# Exploring substitutions in a minibinder for nucleoside 2-deoxyribosyltransferase

The target is nucleoside 2-deoxyribosyltransferase: MNNNLIYICSPYRGEVERNLEYARELTRLALDNSFVPITPHLYLTQVVNDEDRRERERGMSAGKELLQHCKYILIGSRYGLSEGMLEEIKLAMQYEKIELAPSKDGKLIVVYGGQQE

The starting binder is: DIEEFIELERMANRLERIAKSLSNNSDIDKKWTIAVLRLAIEMLDRLKKELEGVKKKTDDESFKKSAEELAERVDDLIEEVEEALEEIEARD

Here is the predicted structure of the unmutated complex.
């Protein structure tokens, strides 16, 4: 399926404000590269109580559904691996999502999958 | 089980390709590459631990051998990624 949707995979729990600012940075990078960023932890976390197990599970399930519909993934590794990121990376591998990385100039380049462009 | 092994093998394959792609592409942002290679090592370490669990759950010697071979491949890959990371961190 041809689309410009790119899933933004980065941590949320722990250093929340730092992690949200990083998610915003990655989202802006995707926009600057003409992608449509899907960053659920920027908005789903505003409407679910992450401390409630059932609400957290619904939020995570919604995010995984969104990931399934994205052609691309951008995995922000600056602050390491979280358990939520690991789950999403495993799904991205199952769905064979195309992975991008930024050049020195901030251009997103394919580093796994798809044609090299 | 067999599904778990296939998932682990698929993960190892993707991590290998990503590490090689980043290591061989000087156009990619250096800080990004360093972060991804560090993440890959962490994921490979977790993969090794999961693979030991797979080996211990089965009495099938052929399956144990396949899991051992993948574990050895993961060890080699970790070393390759660590070397690449050190080389990149030393570059100007």
């Amino acid at each position: 399926m041809n689309n410009n949707l790119i899933y933004i995979c980065s941590p949320y729990r722990g250093e929340v404000e730092r992690n949200l600012e990083y998610a915003r940075e990655l989202t802006r990078l995707a926009l600057d590269n003409s992608f449509v960023p899907i960053t659920p932890h920027l908005y789903l976390t505003q409407v679910v109580n992450d401390e409630d197990r059932r609400e957290r599970e619904r939020g995570m399930s919604a995010g995984k559904e969104l990931l399934q519909h994205c052609k691309y993934i951008l995995i922000g590794s600056r602050y390491g691996l979280s358990e939520g990121m690991l789950e999403e990376i495993k799904l991205a591998m199952q769905y064979e999502k195309i992975e991008l990385a930024p050049s020195k100039d901030g251009k997103l380049i394919v580093v796994y999958g798809g044609q090299q462009e | 089980d067999i599904e778990e092994f296939i998932e682990l093998e698929r993960m190892a394959n993707r991590l290998e390709r990503i590490a090689k792609s980043l290591s061989n592409n000087s156009d990619i942002d250096k800080k990004w590459t360093i972060a991804v290679l560090r993440l890959a090592i962490e994921m490979l370490d977790r993969l090794k631990k999961e693979l030991e669990g797979v080996k211990k759950k089965t009495d099938d010697e052929s399956f144990k051998k396949s899991a051992e071979e993948l574990a050895e491949r993961v060890d080699d890959l970790i070393e390759e990624v660590e070397e690449a990371l050190e080389e990149i961190e030393a570059r100007d």

All structures and outcomes here are computed predictions, plausible but not confirmed by measurement.

## I28R+D29M+A35N

What happens with I28R+D29M+A35N, in the binder's loop and second helix? Predicted binding is greatly reduced, and the variant has no reliable placement on the target. Originally, binder Ile28 rests against target Ala101 and Ile109, Asp29 shares a backbone hydrogen bond with target Pro102, and Ala35 touches target Ser77. Arginine may suit the nonpolar patch poorly, but any of these substitutions could be responsible.

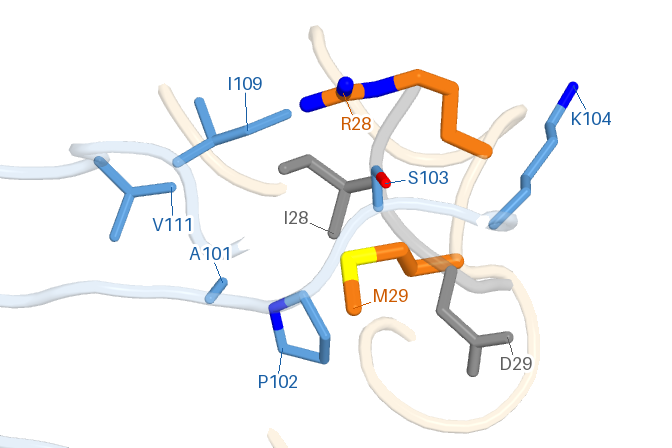
I28R and D29M laid onto the earlier pose, with old side chains gray, new ones orange, and target residues, including Ala101, Pro102 and Ile109, blue. Here and below, any dashes link polar atoms that lie close in one sampled model; a bond that most other predictions lack is treated as absent in the text.

## N13R+V36A

How does N13R+V36A, with a substitution in each of the first two helices, compare with the start? It is predicted to bind better and becomes the current lead. Binder position 13 has no lasting target contact before or after, and position 36 only grazes target Ser77 either way. Elsewhere, binder Glu42 gains a hydrogen bond to the target's Leu81 backbone, Ile28 trades target Ala101 for Val111, and Arg14 loses its salt bridge to target Glu99. The substituted residues' own contacts do not explain the gain.

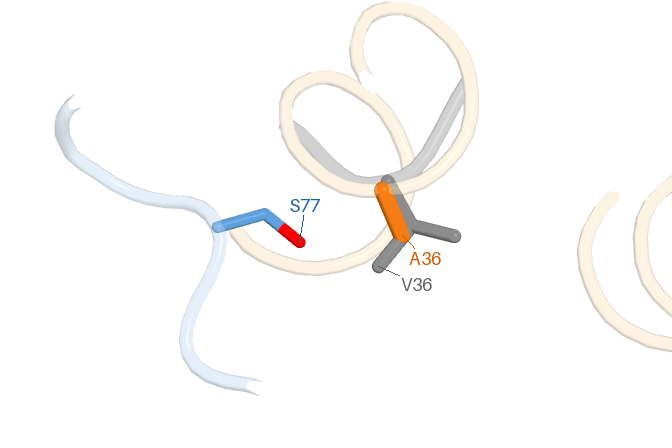
V36A beside target Ser77.

## I18K+D29E

What does I18K+D29E do in the first helix and loop? It is expected to hurt badly, leaving no dependable bound arrangement. In the current lead, binder Ile18 lies against target Tyr112, where lysine's charge may be costly to bury. Binder Asp29 bonds to target Pro102 through its backbone, so its side chain could matter by shaping the loop.

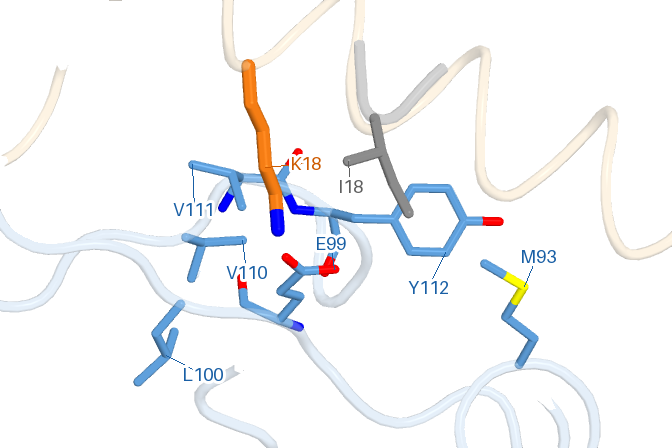
I18K laid onto the earlier pose, near target Glu99, Val111 and Tyr112.

## I18L+E42Q+E50R

Does I18L+E42Q+E50R, spanning both helices, make a difference? Predicted binding is essentially unchanged, so the current lead stays. Binder Leu18 meets target Glu99 and Val111 instead of Tyr112, while Gln42 retains glutamate's contacts with target Leu81, suggesting that they need no charge. Binder Arg50 replaces a salt bridge to target Lys90 with neighboring positive charges, yet the combination shows no clear penalty.

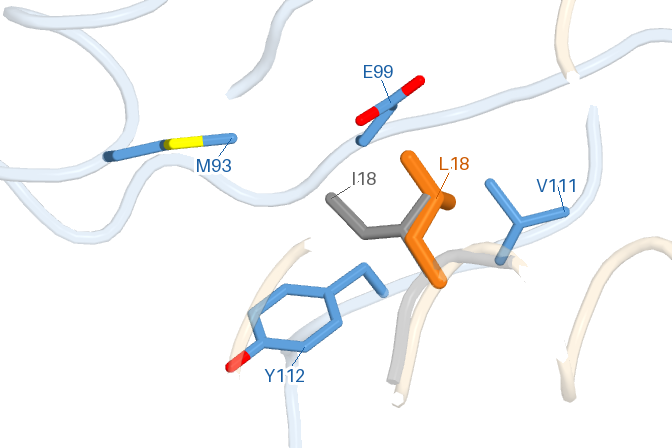
I18L with target Glu99, Val111 and Tyr112.

## E7L+W32Y

What about E7L+W32Y, in the first and second helices respectively? The variant is about level by the score and is not kept. Binder Trp32 spreads across target Leu26, Leu74, Ile75, Gly76, Ala101 and Pro102. The smaller tyrosine covers only Ala101 and Pro102, but its hydrogen bond to the target's Ile75 backbone may compensate. Binder Leu7 leans on target Gln94, where glutamate makes a hydrogen bond.

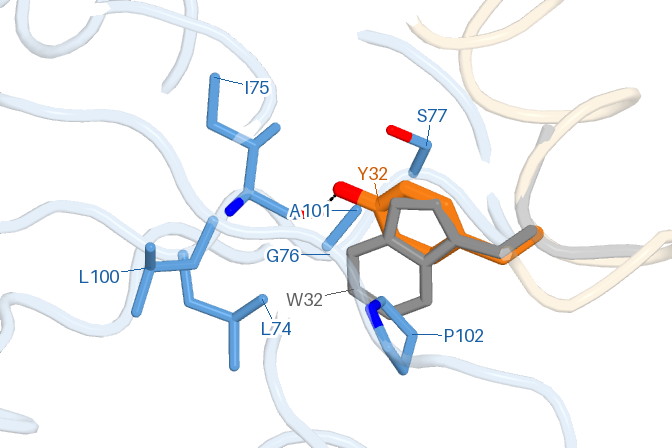
W32Y among target Ile75, Ala101 and Pro102.

## L15K+I18V+W32F

How do the same helices respond to L15K+I18V+W32F? This variant is predicted to bind much worse. Binder Lys15 loses leucine's hydrophobic contact with target Met93, and Val18 touches target Val111 instead of Tyr112. Binder Phe32 retains only target Ala101 and lacks the hydroxyl that lets tyrosine form a hydrogen bond. Thinner packing on both helices is a plausible cause.

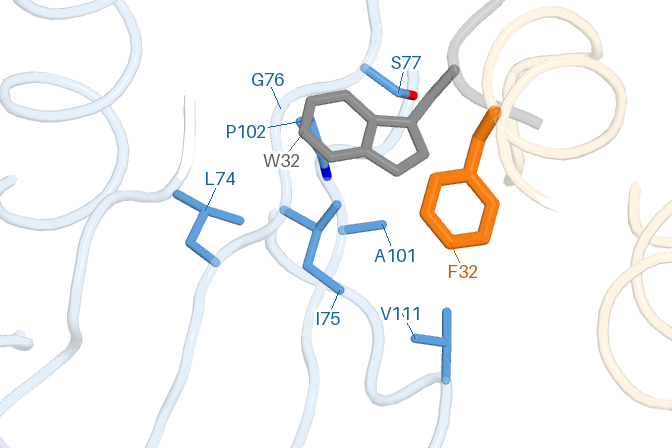
W32F near target Ile75, Ala101 and Pro102.

## I18S+D27E

What follows from I18S+D27E, in the first helix and loop? Predicted binding holds about steady, and the pair is set aside. Binder Ser18 exchanges packing against target Tyr112 for a hydrogen bond to target Glu99. Binder Glu27 preserves the backbone bond to target Lys104 and also reaches target Ile109. A small polar residue thus appears acceptable at position 18.

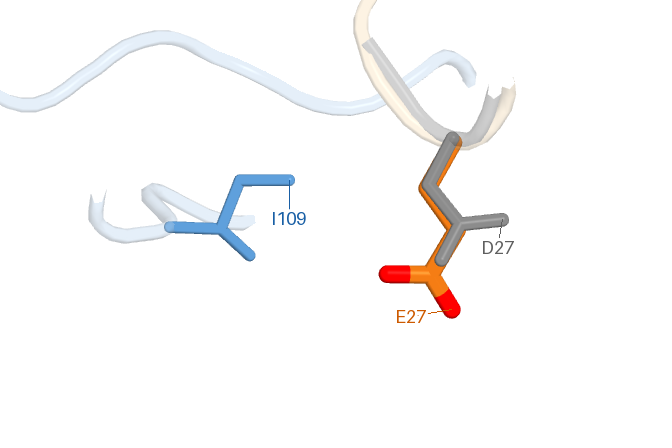
D27E beside target Ile109.

## R14H+S21V+R46Y

Where does R14H+S21V+R46Y leave the design? It is superior by the score and becomes the current lead. On the binder's first helix, His14 keeps arginine's packing against target Met93 and Tyr112 and adds a hydrogen bond to target Glu99. Binder Val21 gives up serine's bond to the target's Val111 backbone but still lies against that residue.

On the second helix, binder Tyr46 loses arginine's salt bridge to target Glu83, stays against target Leu86, and both touches and hydrogen-bonds to target Lys90, which loses its salt bridge to binder Glu50. Rings with polar groups may suit these partly greasy, partly charged patches, though no substitution can be credited alone.

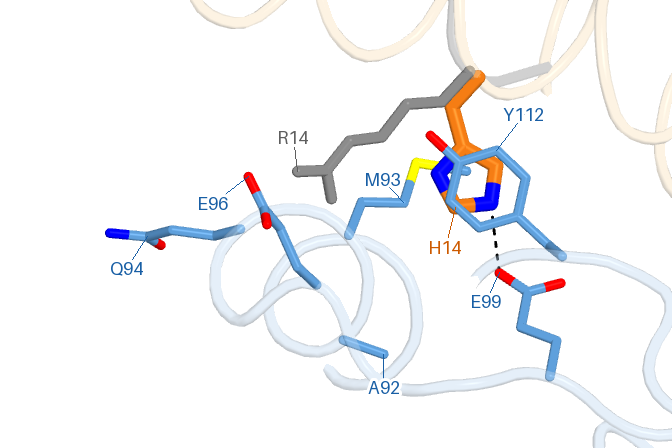
R14H with target Met93, Glu99 and Tyr112.

## R10K+I18S+D27E

What does R10K+I18S+D27E do to this new lead? It leaves predicted binding much the same. On the first helix, binder Lys10 reaches target Gln94, whereas arginine has no regular partner, and Ser18 keeps target Val111 but loses Tyr112. Binder Glu27 maintains the backbone bond to target Lys104, while Ile28 slips off target Ile109 and Val111. Gains and losses may cancel, and nothing is carried forward.

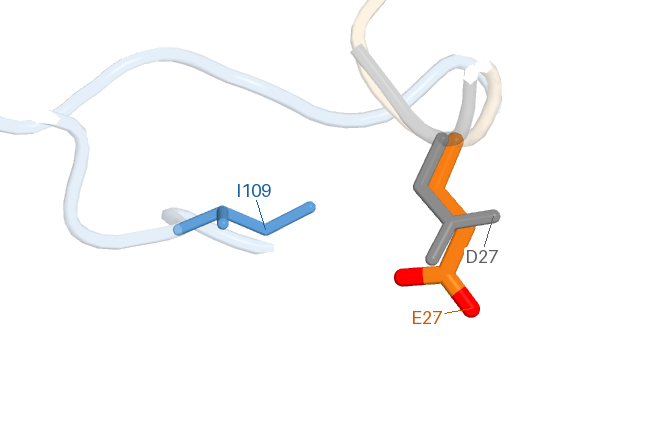
D27E near target Ile109.

## V21F+W32Q

How does V21F+W32Q fare, with one helical side chain enlarged and another shrunk? It is far inferior by the score, and no convincing complex emerges. Glutamine probably cannot replace binder Trp32's broad contact with target Leu26, Leu74, Ile75, Ala101 and Pro102. Phenylalanine might also be too bulky where binder Val21 meets target Val111.

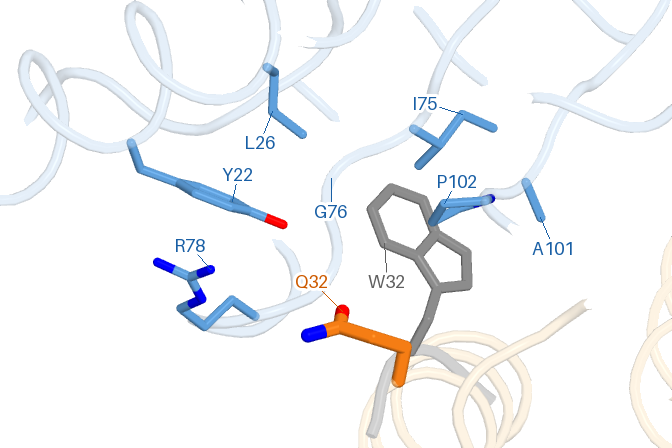
W32Q laid onto the earlier pose, near target Leu26, Ile75, Ala101 and Pro102.

## R10K+I18S

And R10K+I18S, confined to the first helix? It is expected neither to help nor to hurt much, so the current lead remains. Binder Lys10 gains a hydrogen bond to the target's Gln94 backbone, and Ser18 again holds target Val111 without Tyr112. The similar result with and without D27E suggests that this loop substitution matters little.

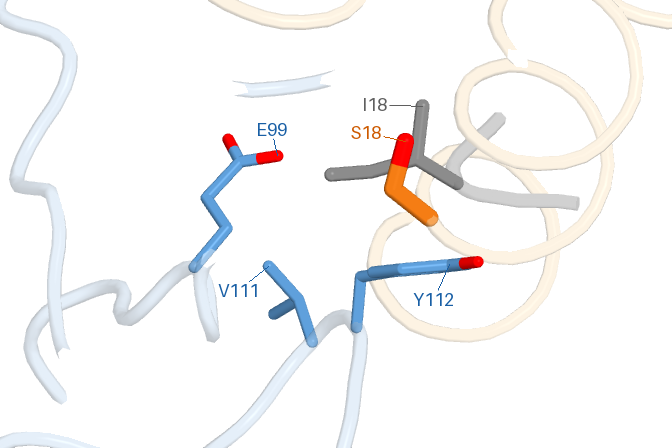
I18S with target Glu99, Val111 and Tyr112.

## A19S+W32Y

What comes of adding a hydroxyl to each helix through A19S+W32Y? Predicted binding is about unchanged, and neither is adopted. Binder position 19 makes no persistent target contact as either residue. Binder Tyr32 again gives up target Leu26 and Leu74 while bonding to the target's Ile75 backbone, apparently a fair exchange.

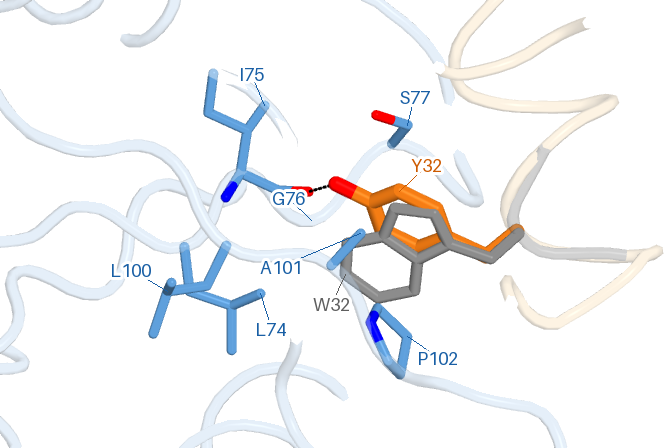
W32Y near target Leu74, Ile75, Ala101 and Pro102.

## H14F+N25I+D27Q

How do the first helix and loop take H14F+N25I+D27Q? Predicted binding is sharply reduced, and the binder's placement becomes uncertain. Phenylalanine cannot reproduce binder His14's hydrogen bond to target Glu99, which may contribute. In the current lead, Asn25 only brushes target Ile109 and Asp27 bonds to target Lys104 through its backbone, but replacing them could alter the loop's shape.

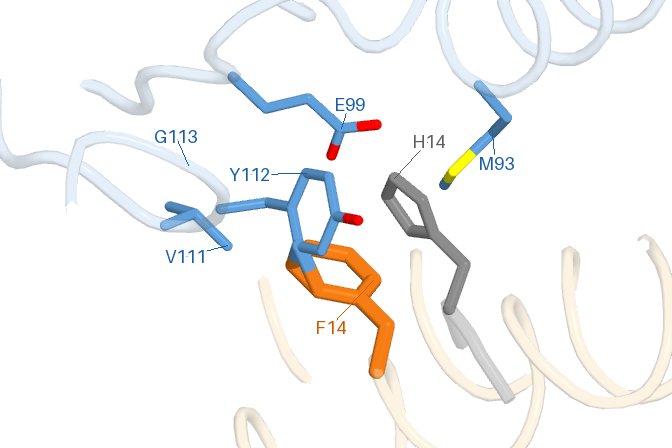
H14F laid onto the earlier pose, near target Met93, Glu99 and Tyr112.

## I18S+D27E+A35S

What is the effect of I18S+D27E+A35S, across both helices and the loop? The variant roughly ties by the score and is not retained. Binder Ser35 adds a hydrogen bond to alanine's contact with target Ser77, and Glu27 keeps the backbone link to target Lys104. Possibly offsetting the new bond, binder Ser18 loses target Tyr112 and Ile28 loses target Val111.

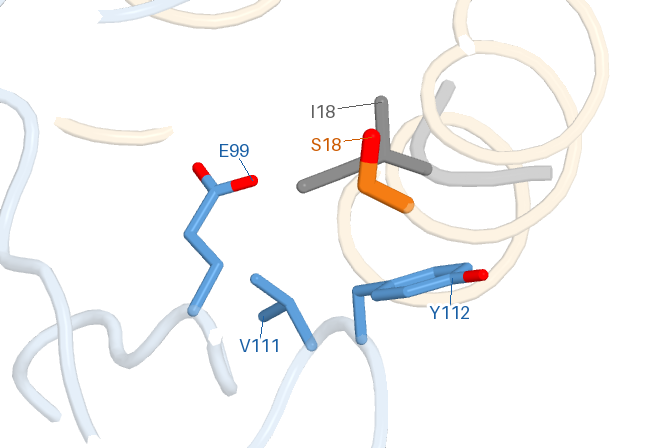
I18S beside target Glu99, Val111 and Tyr112.

## D27E+A35S

What if D27E+A35S is made with binder Ile18 intact? It is predicted to bind about as well as the current lead, which stays. Binder Ser35 again bonds to target Ser77 and Glu27 adds contact with target Ile109, while His14 loses its bond to target Glu99. A new hydrogen bond need not bring a net gain, since polar groups give up water to form it.

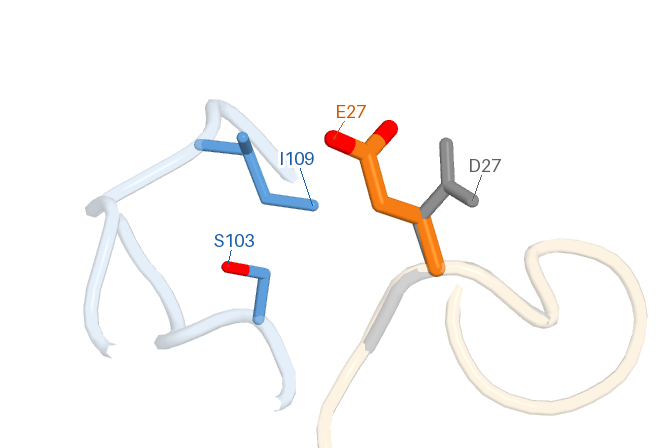
D27E with target Ser103 and Ile109.

## I28V+W32Y

How does I28V+W32Y, trimming side chains in the loop and second helix, compare? Predicted binding hardly moves, and the pair is not kept. Binder Val28 stays on target Ile109 and swaps target Val111 for Ala101, so it still has nonpolar partners. Binder Tyr32 once more trades some of tryptophan's packing for the bond to target Ile75.

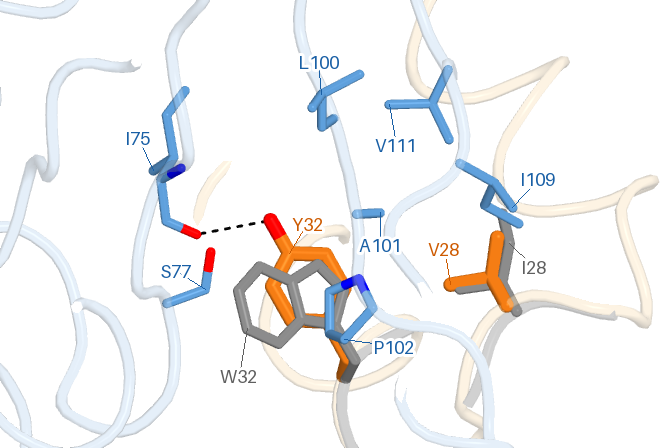
I28V and W32Y among target Ile75, Ala101, Pro102 and Ile109.

## H14V+L15K

What happens when H14V+L15K replaces neighbors on the first helix? The variant is predicted to bind far worse, with no trustworthy fit to the target. Valine lacks both binder His14's ring, which rests on target Met93 and Tyr112, and its ability to bond to target Glu99. Lysine puts a charge where binder Leu15 meets target Met93. Either could disrupt this patch.

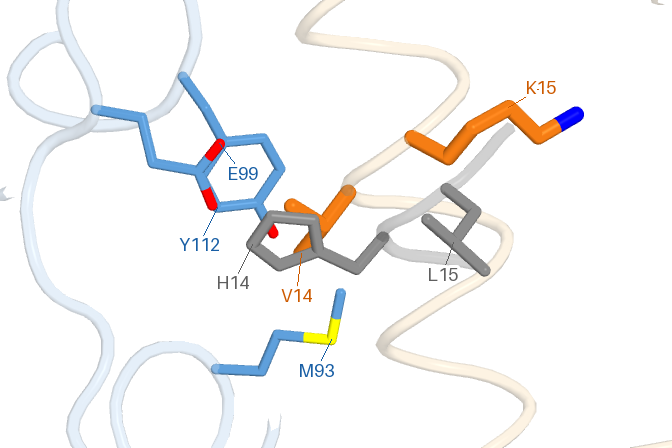
H14V and L15K laid onto the earlier pose, near target Met93, Glu99 and Tyr112.

## E9K+I28V+G53I

Does E9K+I28V+G53I shift the balance? It is comparable by the score, leaving the current lead in place. Binder positions 9 and 53, on the first and second helices, have no consistent target partner before or after. In the loop, Val28 again exchanges target Val111 for Ala101, and binder Ser26 loses its backbone bond to target Lys104.

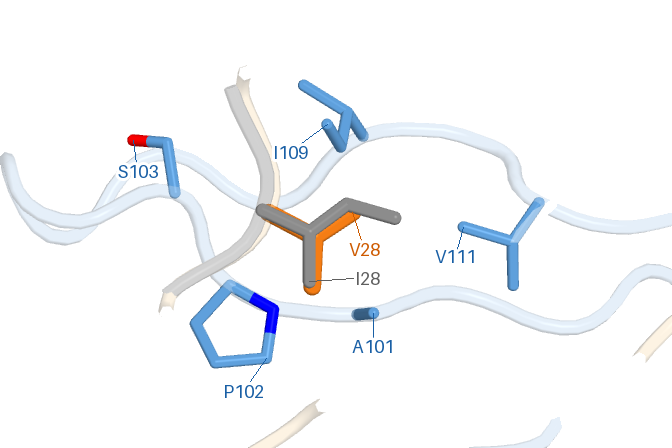
I28V with target Ala101, Ile109 and Val111.

## I28N+D29K+A35S

What does I28N+D29K+A35S bring to the loop and second helix? It is expected to hurt severely, and the binder cannot be placed with confidence. Asparagine is a polar replacement for binder Ile28 against target Ile109 and Val111, while Lys29 may disturb the backbone pairing with target Pro102. A35S, beside target Ser77, is tolerated in other variants, so the loop substitutions are the likelier cause.

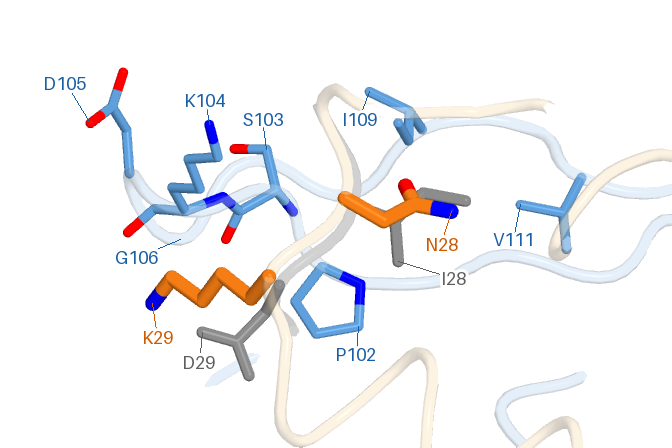
I28N and D29K laid onto the earlier pose, near target Pro102, Lys104, Ile109 and Val111.

## The resulting design and the target's preferences

The best design overall carries N13R+R14H+S21V+V36A+R46Y and is predicted to bind better than the start, with a confidently modelled interface.

Its sequence is: DIEEFIELERMARHLERIAKVLSNNSDIDKKWTIAALRLAIEMLDYLKKELEGVKKKTDDESFKKSAEELAERVDDLIEEVEEALEEIEARD

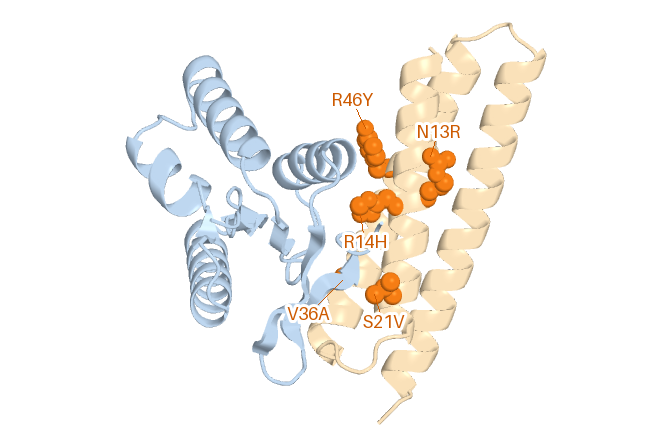
The whole final complex, with the target pale blue, the binder pale orange, and side chains that differ from the start as orange spheres.

On the binder's first helix, the predictions favor nonpolar Met11 and Leu15 against target Met93, with Ile18 and Val21 against target Val111. Binder position 14 appears to need a side chain that can both pack and hydrogen-bond, as histidine does among target Met93, Tyr112 and Glu99. Position 18 also accepts leucine or serine.

In the binder's loop, they favor backbone bonds to target Pro102 and Lys104, with isoleucine or valine at position 28 and aspartate at 29. Every variant replacing Asp29 is predicted to bind far worse, although none changes it alone.

On the second helix, they favor tryptophan or tyrosine at binder position 32, and small residues at 35 and 36 beside target Ser77. Binder Leu39, Glu42 and Met43 cover target Leu81, while Tyr46 meets target Leu86 and Lys90.

The predictions argue against lysine at binder position 15 or 18, purely nonpolar residues at 14, polar or charged ones at 28, and phenylalanine or glutamine at 32. Each caution is an inference from substitutions made in combination.